A phenylalanine on a loop of the target, a 3'-5' exoribonuclease from Betaproteobacteria, sat between two helices of an 88-residue minibinder. Every structure and binding outcome described here was computed, and none was measured.

Target sequence: MLLFLDTEYTGFGQLQPKLISLALVAEDGKREFYAELSDTWQHDDCTEFVKQQVLPLLTGPGTPLVEARSTLRTWFADAPRFAKVACDSQKDWGFLLDLLGTPRPENLADQYYDLRPLIDTAVYHSAVDAYFQLDAREHHALVDARAYRRAWLAWMDHKKTLTR

Starting binder: MTRREKALAYFRQRIKDARKSYAKAGISAEDFEAVIGLVMAGDLARAVELLERKAEELGLTPLGIDWKEDVAEFGKLYRDLKRRLRAR

Folding the sequences together gives this model.
């Protein structure tokens, strides 16, 4: 079972970027996780882009990191199946592992499914664009993760037509 | 604001933000611009080498930065910009 991961953090090019929000969307669309963190970051940590495009989409107030970790670990433990995370950034994977802490959930694969080879394909990015026409909150972690799921499903369907 | 104008403005702001962040770490504007130039030329390996060399000279290792991943993210931003500028 793939879990589509997206994060928002304080900005590119930072020595110590801070996690703002994280989402996981299950491949079958039945299970979603979403958290906004309250104590990992401050407004002044954020770049101008993040202040303008990410922060207005938050619903706040967030959850302390310790509470978000506990909820996320329970969310993994309640999952009916073994999971592999899909994302297009090593940073997203790193933020997830940091939030989970140690030990890793037993039902989480050791490596992520790399979406980077797919994101430049016409099928994938057209499906992402189509999803944002339905929900225009690009740069919201949950909305972005839902878009990635839709795009991966479109790419998998396209791939099936190529192998026939 | 048109979709194309928005894409270009977002790209420019993200690069401006990154330049400002790297300047706080002591990486000069000239060195940062050279890294971005290599990314835009598609030479991500050289961009990583340059950034890692300059960061090491400044003693910025290991501060939680993955220079290779930052360069990969800059590459994604530029490819996304090019795609949006061509698309309708």
């Amino acid at each position: 079972m793939l879990l589509f991961l997206d994060t928002e953090y304080t900005g590119f090019g930072q020595l110590q970027p801070k996690l703002i929000s994280l989402a996981l969307v299950a491949e079958d669309g039945k299970r979603e996780f979403y958290a906004e963190l309250s104590d990992t970051w401050q407004h002044d940590d954020c770049t101008e882009f993040v202040k303008q495009q990410v922060l207005p989409l938050l619903t706040g107030p967030g959850t302390p990191l310790v509470e978000a970790r506990s909820t996320l670990r329970t969310w993994f433990a309640d999952a009916p199946r073994f999971a592999k995370v899909a994302c297009d950034s090593q940073k997203d994977w790193g933020f997830l592992l940091d939030l989970l802490g140690t030990p890793r959930p037993e039902n989480l694969a050791d490596q992520y499914y790399d979406l980077r080879p797919l994101i430049d394909t016409a099928v994938y990015h057209s499906a992402v664009d189509a999803y944002f026409q339905l929900d225009a909150r690009e740069h919201h972690a949950l909305v972005d993760a839902r878009a990635y799921r839709r795009a991966w499903l479109a790419w998998m369907d396209h791939k099936k037509t190529l192998t026939r | 604001m048109t979709r194309r104008e928005k894409a270009l403005a977002y790209f420019r702001q993200r690069i401006k933000d990154a330049r400002k962040s790297y300047a706080k770490a002591g990486i000069s504007a000239e060195d940062f611009e050279a890294v971005i130039g290599l990314v835009m030329a598609g030479d991500l390996a050289r961009a990583v080498e340059l950034l890692e060399r300059k960061a090491e000279e400044l003693g910025l290792t290991p501060l939680g930065i993955d220079w290779k991943e930052d360069v990969a993210e800059f590459g994604k931003l530029y490819r996304d910009l090019k795609r949006r500028l061509r698309a309708r």

That residue, target Phe12, was ringed by binder Arg14 and Ala18 from helix 1 and Glu73, Phe74 and Leu77 from helix 4. Each variant was made from the running best, initially the starting binder, and compared with it. All mutations were in the binder.

Gln13Asn and Arg14Ser shortened neighbours in helix 1. Gln13 had rested against target Glu48 and Phe49, and Arg14 against Phe12 and Phe49. The variant behaved in the model as a severely compromised binder, with no reliable placement. Lost cover for the aromatic rings was a plausible cause, though neither mutation was isolated.

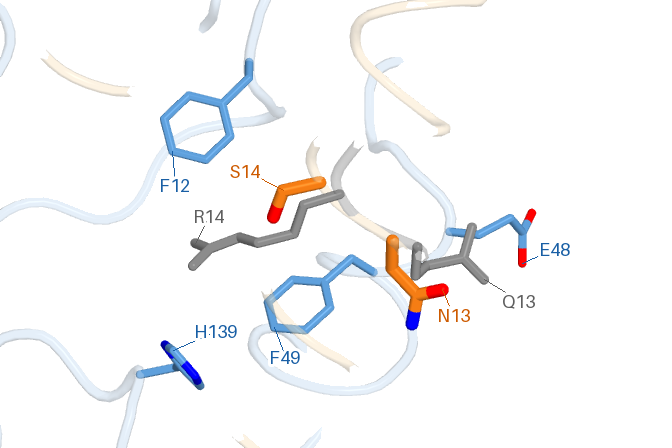
Gln13Asn and Arg14Ser, with old side chains gray, new ones orange, and target Phe12, Glu48, Phe49 and His139 blue. Here and below, any dashes link polar atoms that lie close in one sampled model; only those that persist from model to model count as bonds in the text.

Arg14Glu reversed the charge beside both phenylalanines, while Glu69Ser shortened a helix 4 residue that had touched target Gln90 and Lys91 and paired with Arg116. Predicted affinity was compromised. Glu14 still met both rings, and binder Arg83 gained a hydrogen bond to target His125, but Ser69 reached only Lys91. The missing salt bridge may have contributed.

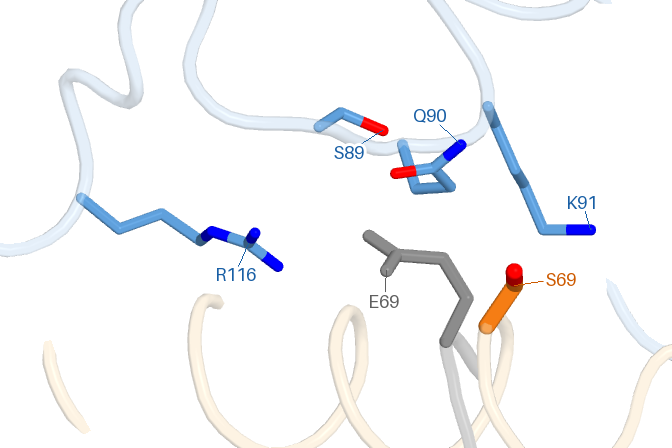
Glu69Ser beside target Ser89, Gln90, Lys91 and Arg116.

Asp17Phe replaced a helix 1 carboxylate that had hydrogen-bonded to target Thr47 and the backbone of Glu48 and Phe49. The variant's modelled engagement faded sharply. The binder took a different pose, with Phe17 against target Phe82, Glu106 and Asn107. Aspartate probably capped the exposed backbone amides at the start of a target helix, which phenylalanine cannot do.

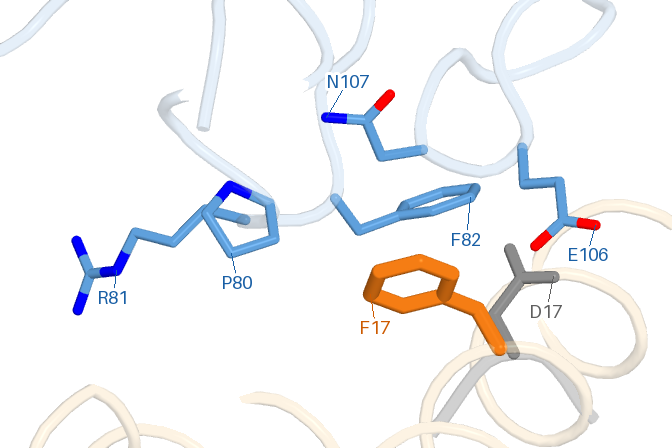
Asp17Phe, with the old binder laid onto the new pose, near target Pro80, Arg81, Phe82, Glu106 and Asn107.

Lys76Trp changed a helix 4 lysine that had bonded to both side chain and backbone of target Asp88 and leaned on Ile119. The variant was predicted to be a much poorer binder, and no dependable pose emerged. A bulky, neutral ring presumably could not replace a slender chain with a positive tip.

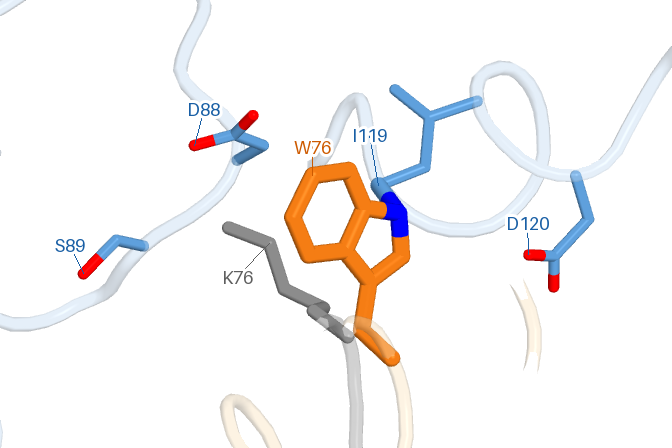
Lys76Trp beside target Asp88, Ser89, Ile119 and Asp120.

Arg3Ser altered the helix 1 residue that had formed a salt bridge with target Asp129. Computed affinity was heavily compromised. Ser3 made no lasting contact, and binder Lys76 lost its hydrogen bond to the target Asp88 backbone, suggesting that this outlying charge pair helped seat the binder.

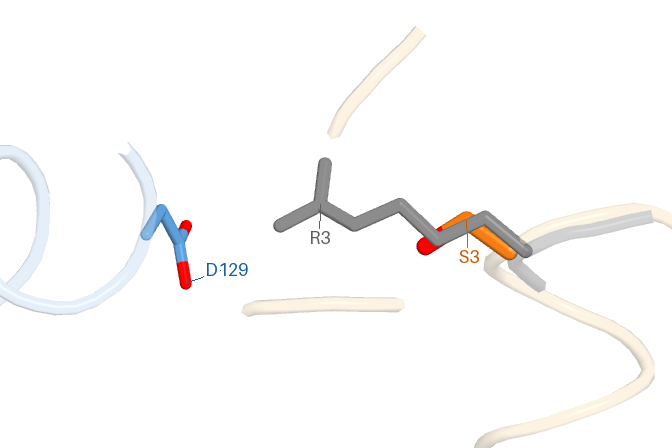
Arg3Ser with target Asp129.

Glu69Lys reversed the charge that had faced target Gln90, Lys91 and Arg116. Predicted engagement fell steeply, and the binder could not be placed with confidence. Repulsion from the target's lysine and arginine was the likely reason.

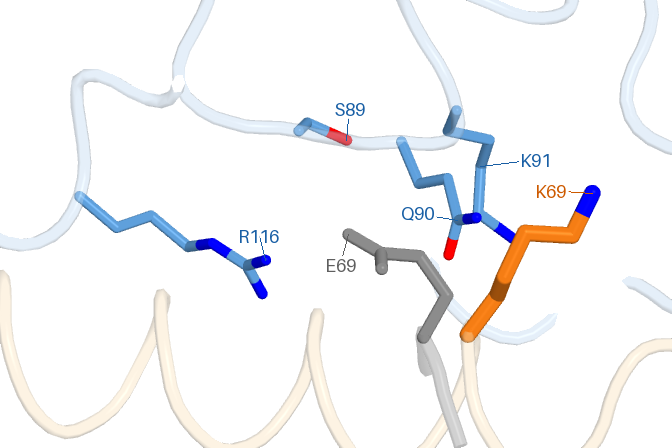
Glu69Lys near target Ser89, Gln90, Lys91 and Arg116.

Asp70Leu and Leu77Lys came together in helix 4, where Asp70 had paired with target Lys91 and Leu77 had lain against Phe12. The variant behaved as a far weaker binder in the model, its position uncertain. Burying a charge beside Phe12 may have been costly, but the two mutations' effects could not be separated.

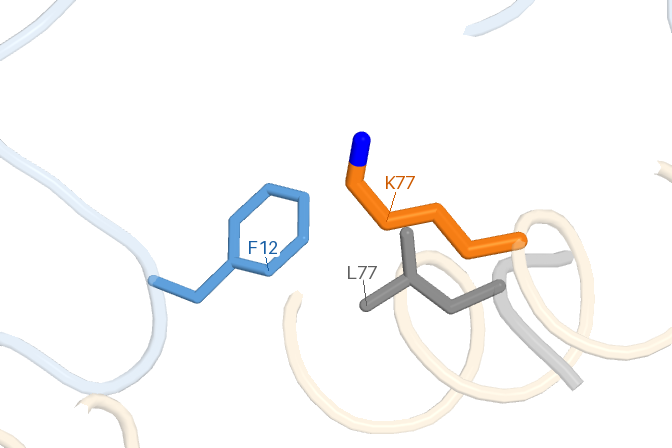
Leu77Lys beside target Phe12, with the variant laid onto the earlier design's pose.

Arg79Leu replaced the helix 4 salt-bridge partner of target Asp120. Expected affinity was greatly reduced, and no convincing complex formed. Leucine probably left that carboxylate without a compensating charge.

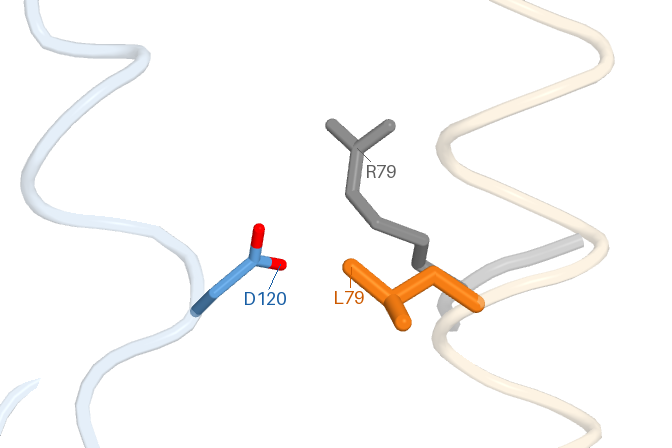
Arg79Leu near target Asp120, with the variant superimposed on the earlier design's pose.

Arg83Thr, a turn further along, shortened a side chain that had rested on target His125. Modelled engagement dropped markedly. Thr83 still touched His125, while binder Lys76 lost its bond to the target Asp88 backbone. These small changes hardly explained the drop, although threonine's poor fit in helices might have contributed.

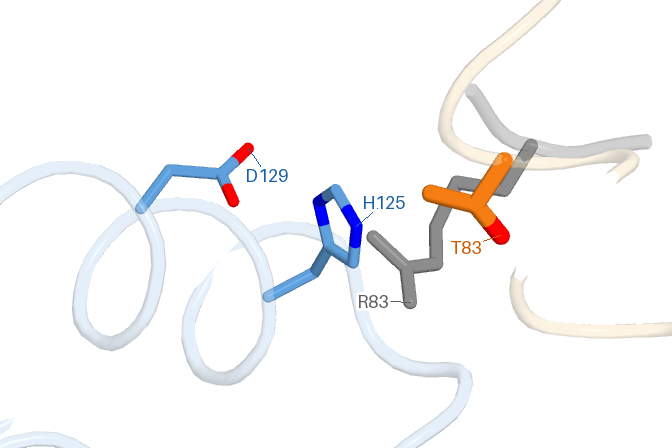
Arg83Thr with target His125 and Asp129.

Ala18Thr enlarged a helix 1 residue tucked against target Phe12. The variant was modelled as a badly compromised binder. Thr18 only grazed Phe12 and Gly13, although binder Arg79 gained packing against target Asp120 and binder Arg84 a salt bridge to target Asp129. The branched side chain may have disturbed a close fit against the loop.

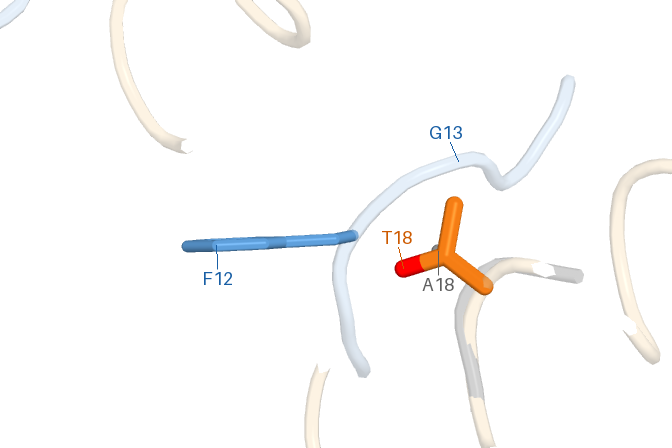
Ala18Thr beside target Phe12 and Gly13.

Ala25Met in helix 1 accompanied Glu73Lys in helix 4. Ala25 had touched target Leu15, while Glu73 had lain on Phe12 and hydrogen-bonded to Ser89. Predicted affinity was lower. Both new residues kept those contacts, and Lys73 added a hydrogen bond to target Tyr9, but it approached target Lys91, where repulsion may have outweighed the gain. Binder Arg83 also gained a backbone bond to target Asp120, while Lys76 lost its own to Asp88.

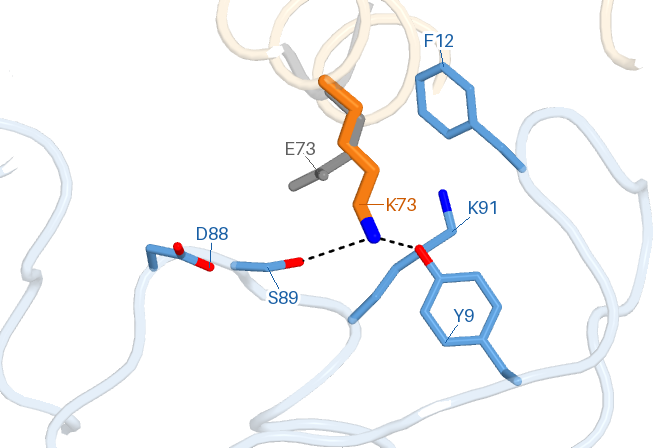
Glu73Lys among target Tyr9, Phe12, Asp88, Ser89 and Lys91.

Tyr22Phe removed a hydroxyl from a helix 1 ring lying on target Gly13, and Asp66Asn neutralized a loop residue with no stable target contact. The variant's computed engagement faded. Phe22 still met Gly13, Asn66 remained unengaged, and binder Arg79 gained packing against target Asp120. The contacts did not explain the loss.

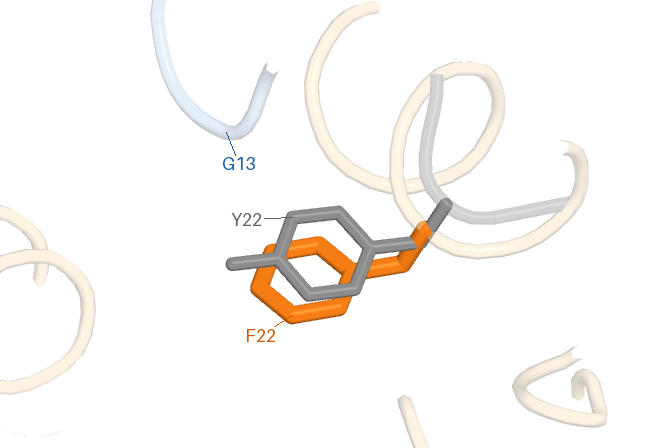
Tyr22Phe with target Gly13.

Leu77Val trimmed a hydrophobic neighbour of target Phe12. The variant was predicted to bind about as well as the running best and was not carried forward. Val77 still reached the ring, and binder Arg83 gained a hydrogen bond to target His125. A smaller nonpolar side chain apparently sufficed.

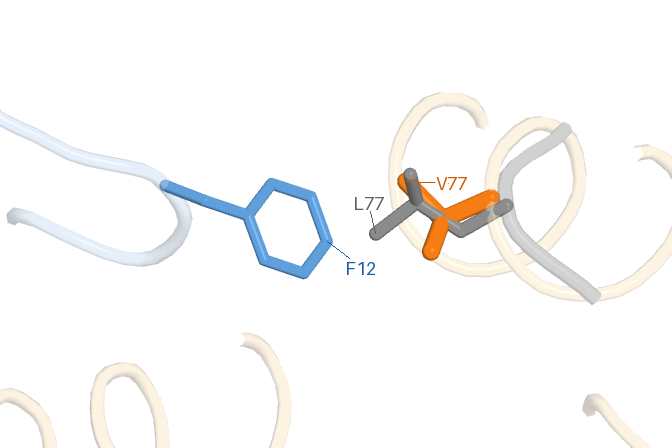
Leu77Val beside target Phe12.

Tyr10Asp replaced a helix 1 ring that had touched target Phe49 and Gln53 and hydrogen-bonded to the latter. Predicted affinity improved, and this variant became the running best. Asp10 kept contact with Phe49, while binder Lys6 took over the bond to Gln53. The smaller, acidic residue may have made room for that lysine and helped orient it.

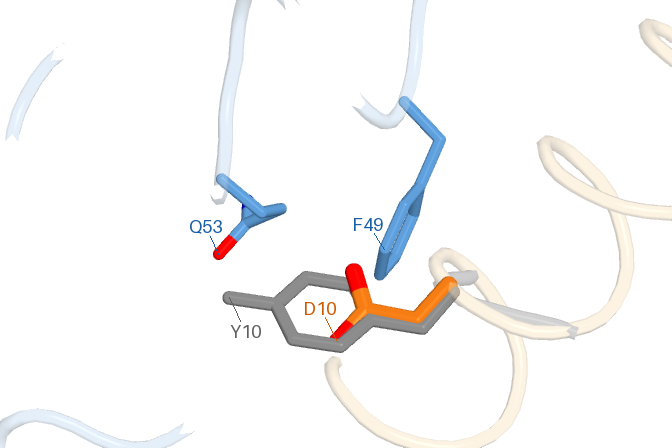
Tyr10Asp with target Phe49 and Gln53.

On that background, Asp17Val was combined with Arg83Ala. Asp17 had bonded to target Thr47 and the Phe49 backbone, and Arg83 had leaned on target His125. Expected engagement weakened drastically, leaving no trustworthy pose. Like phenylalanine, valine has no side-chain hydrogen-bond acceptor, which made position 17 the likelier culprit.

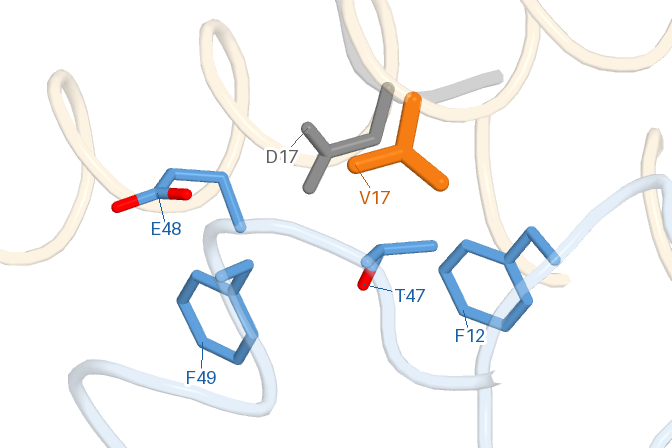
Asp17Val near target Phe12, Thr47, Glu48 and Phe49, with the variant laid onto the earlier design's pose.

Arg14Leu changed the residue spanning target Phe12 and Phe49. The variant behaved as a greatly compromised binder in the prediction. Leu14 touched only Phe49. Reach seemed to matter more than hydrophobicity, consistent with the earlier double mutants, where the one carrying glutamate kept both rings and suffered less than the one carrying serine.

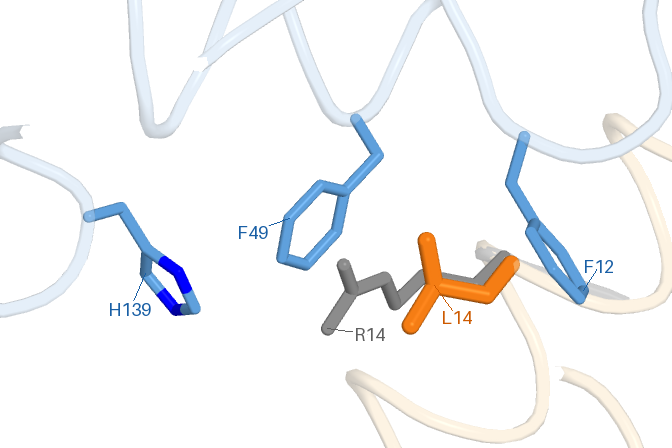
Arg14Leu beside target Phe12, Phe49 and His139.

Leu44Asp changed a helix 3 residue without regular target contact, and Asp70Gln replaced the salt-bridge partner of target Lys91. Computed affinity improved, and both mutations joined Tyr10Asp in the running best. Asp44 stayed off the interface, while Gln70 hydrogen-bonded to the target Gln14 backbone. Binder Tyr22 shifted from target Gly13 to Leu15, binder Glu69 gained a bond to the Lys91 backbone, and binder Asp17 stopped touching target Glu48. Glutamine's longer reach and hydrogen-bond donor may have helped, though neither mutation was tested alone.

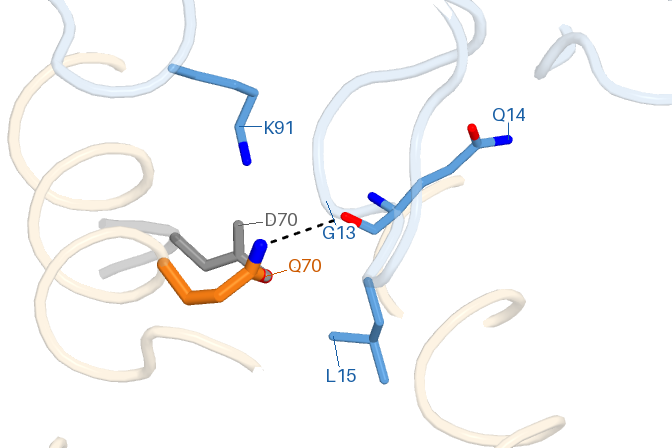
Asp70Gln among target Gly13, Gln14, Leu15 and Lys91.

Asp17Glu was paired with Arg83Ala. Asp17 had held target Thr47 and the Phe49 backbone, while Arg83 by now touched target His125 and formed a salt bridge with Asp120. Modelled engagement remained about steady, and the running best was retained. Glu17 kept the hydrogen bonds and added one to the target Glu48 backbone, while Ala83 touched both its neighbours without the salt bridge. Among other shifts, binder Asp66 bonded to target Gln90, and binder Lys76 traded its backbone bond with target Asp88 for packing. Since the valine variant had also carried Arg83Ala, the contrast pointed to the value of a carboxylate at position 17.

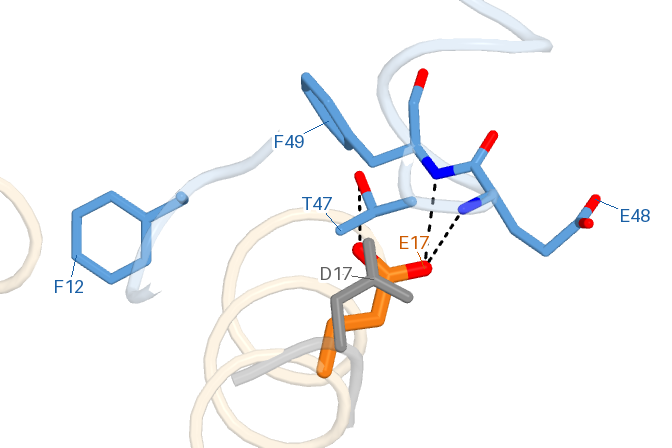
Asp17Glu beside target Phe12, Thr47, Glu48 and Phe49.

The best design overall carried Tyr10Asp, Leu44Asp and Asp70Gln, and was predicted to bind far better than the start, with a confidently modelled interface.

Final binder: MTRREKALADFRQRIKDARKSYAKAGISAEDFEAVIGLVMAGDDARAVELLERKAEELGLTPLGIDWKEQVAEFGKLYRDLKRRLRAR

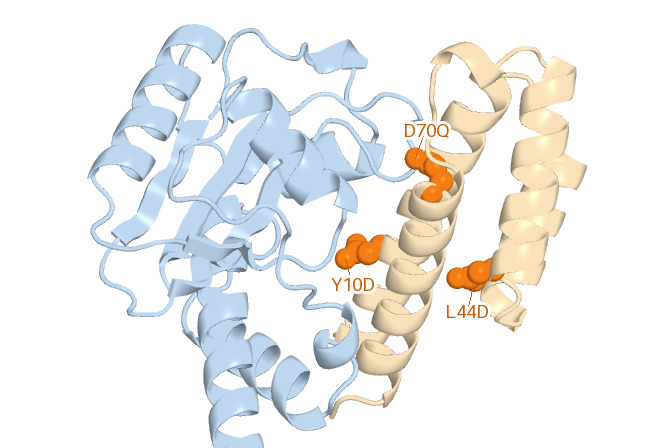
The whole final complex, with the target pale blue, the binder pale orange, and side chains that differ from the start as orange spheres.

The predictions favored a binder that covered target Phe12 and Phe49, with a side chain at position 14 able to reach both, a small alanine at 18, and nonpolar leucine or valine at 77. Around that centre, they favored a carboxylate at binder position 17 for target Thr47 and the adjoining backbone, glutamates at 69 and 73 near target Lys91, and positive residues at 3, 76 and 79 facing target Asp129, Asp88 and Asp120, respectively. Predicted gains came from aspartate at 10 and from glutamine at 70 together with aspartate at 44. The choices to avoid, on these models, were hydrophobic replacements at 17, 76 or 79, threonine at 18 or 83, and lysine at 69, with paired mutations also casting doubt on lysine at 73 or 77.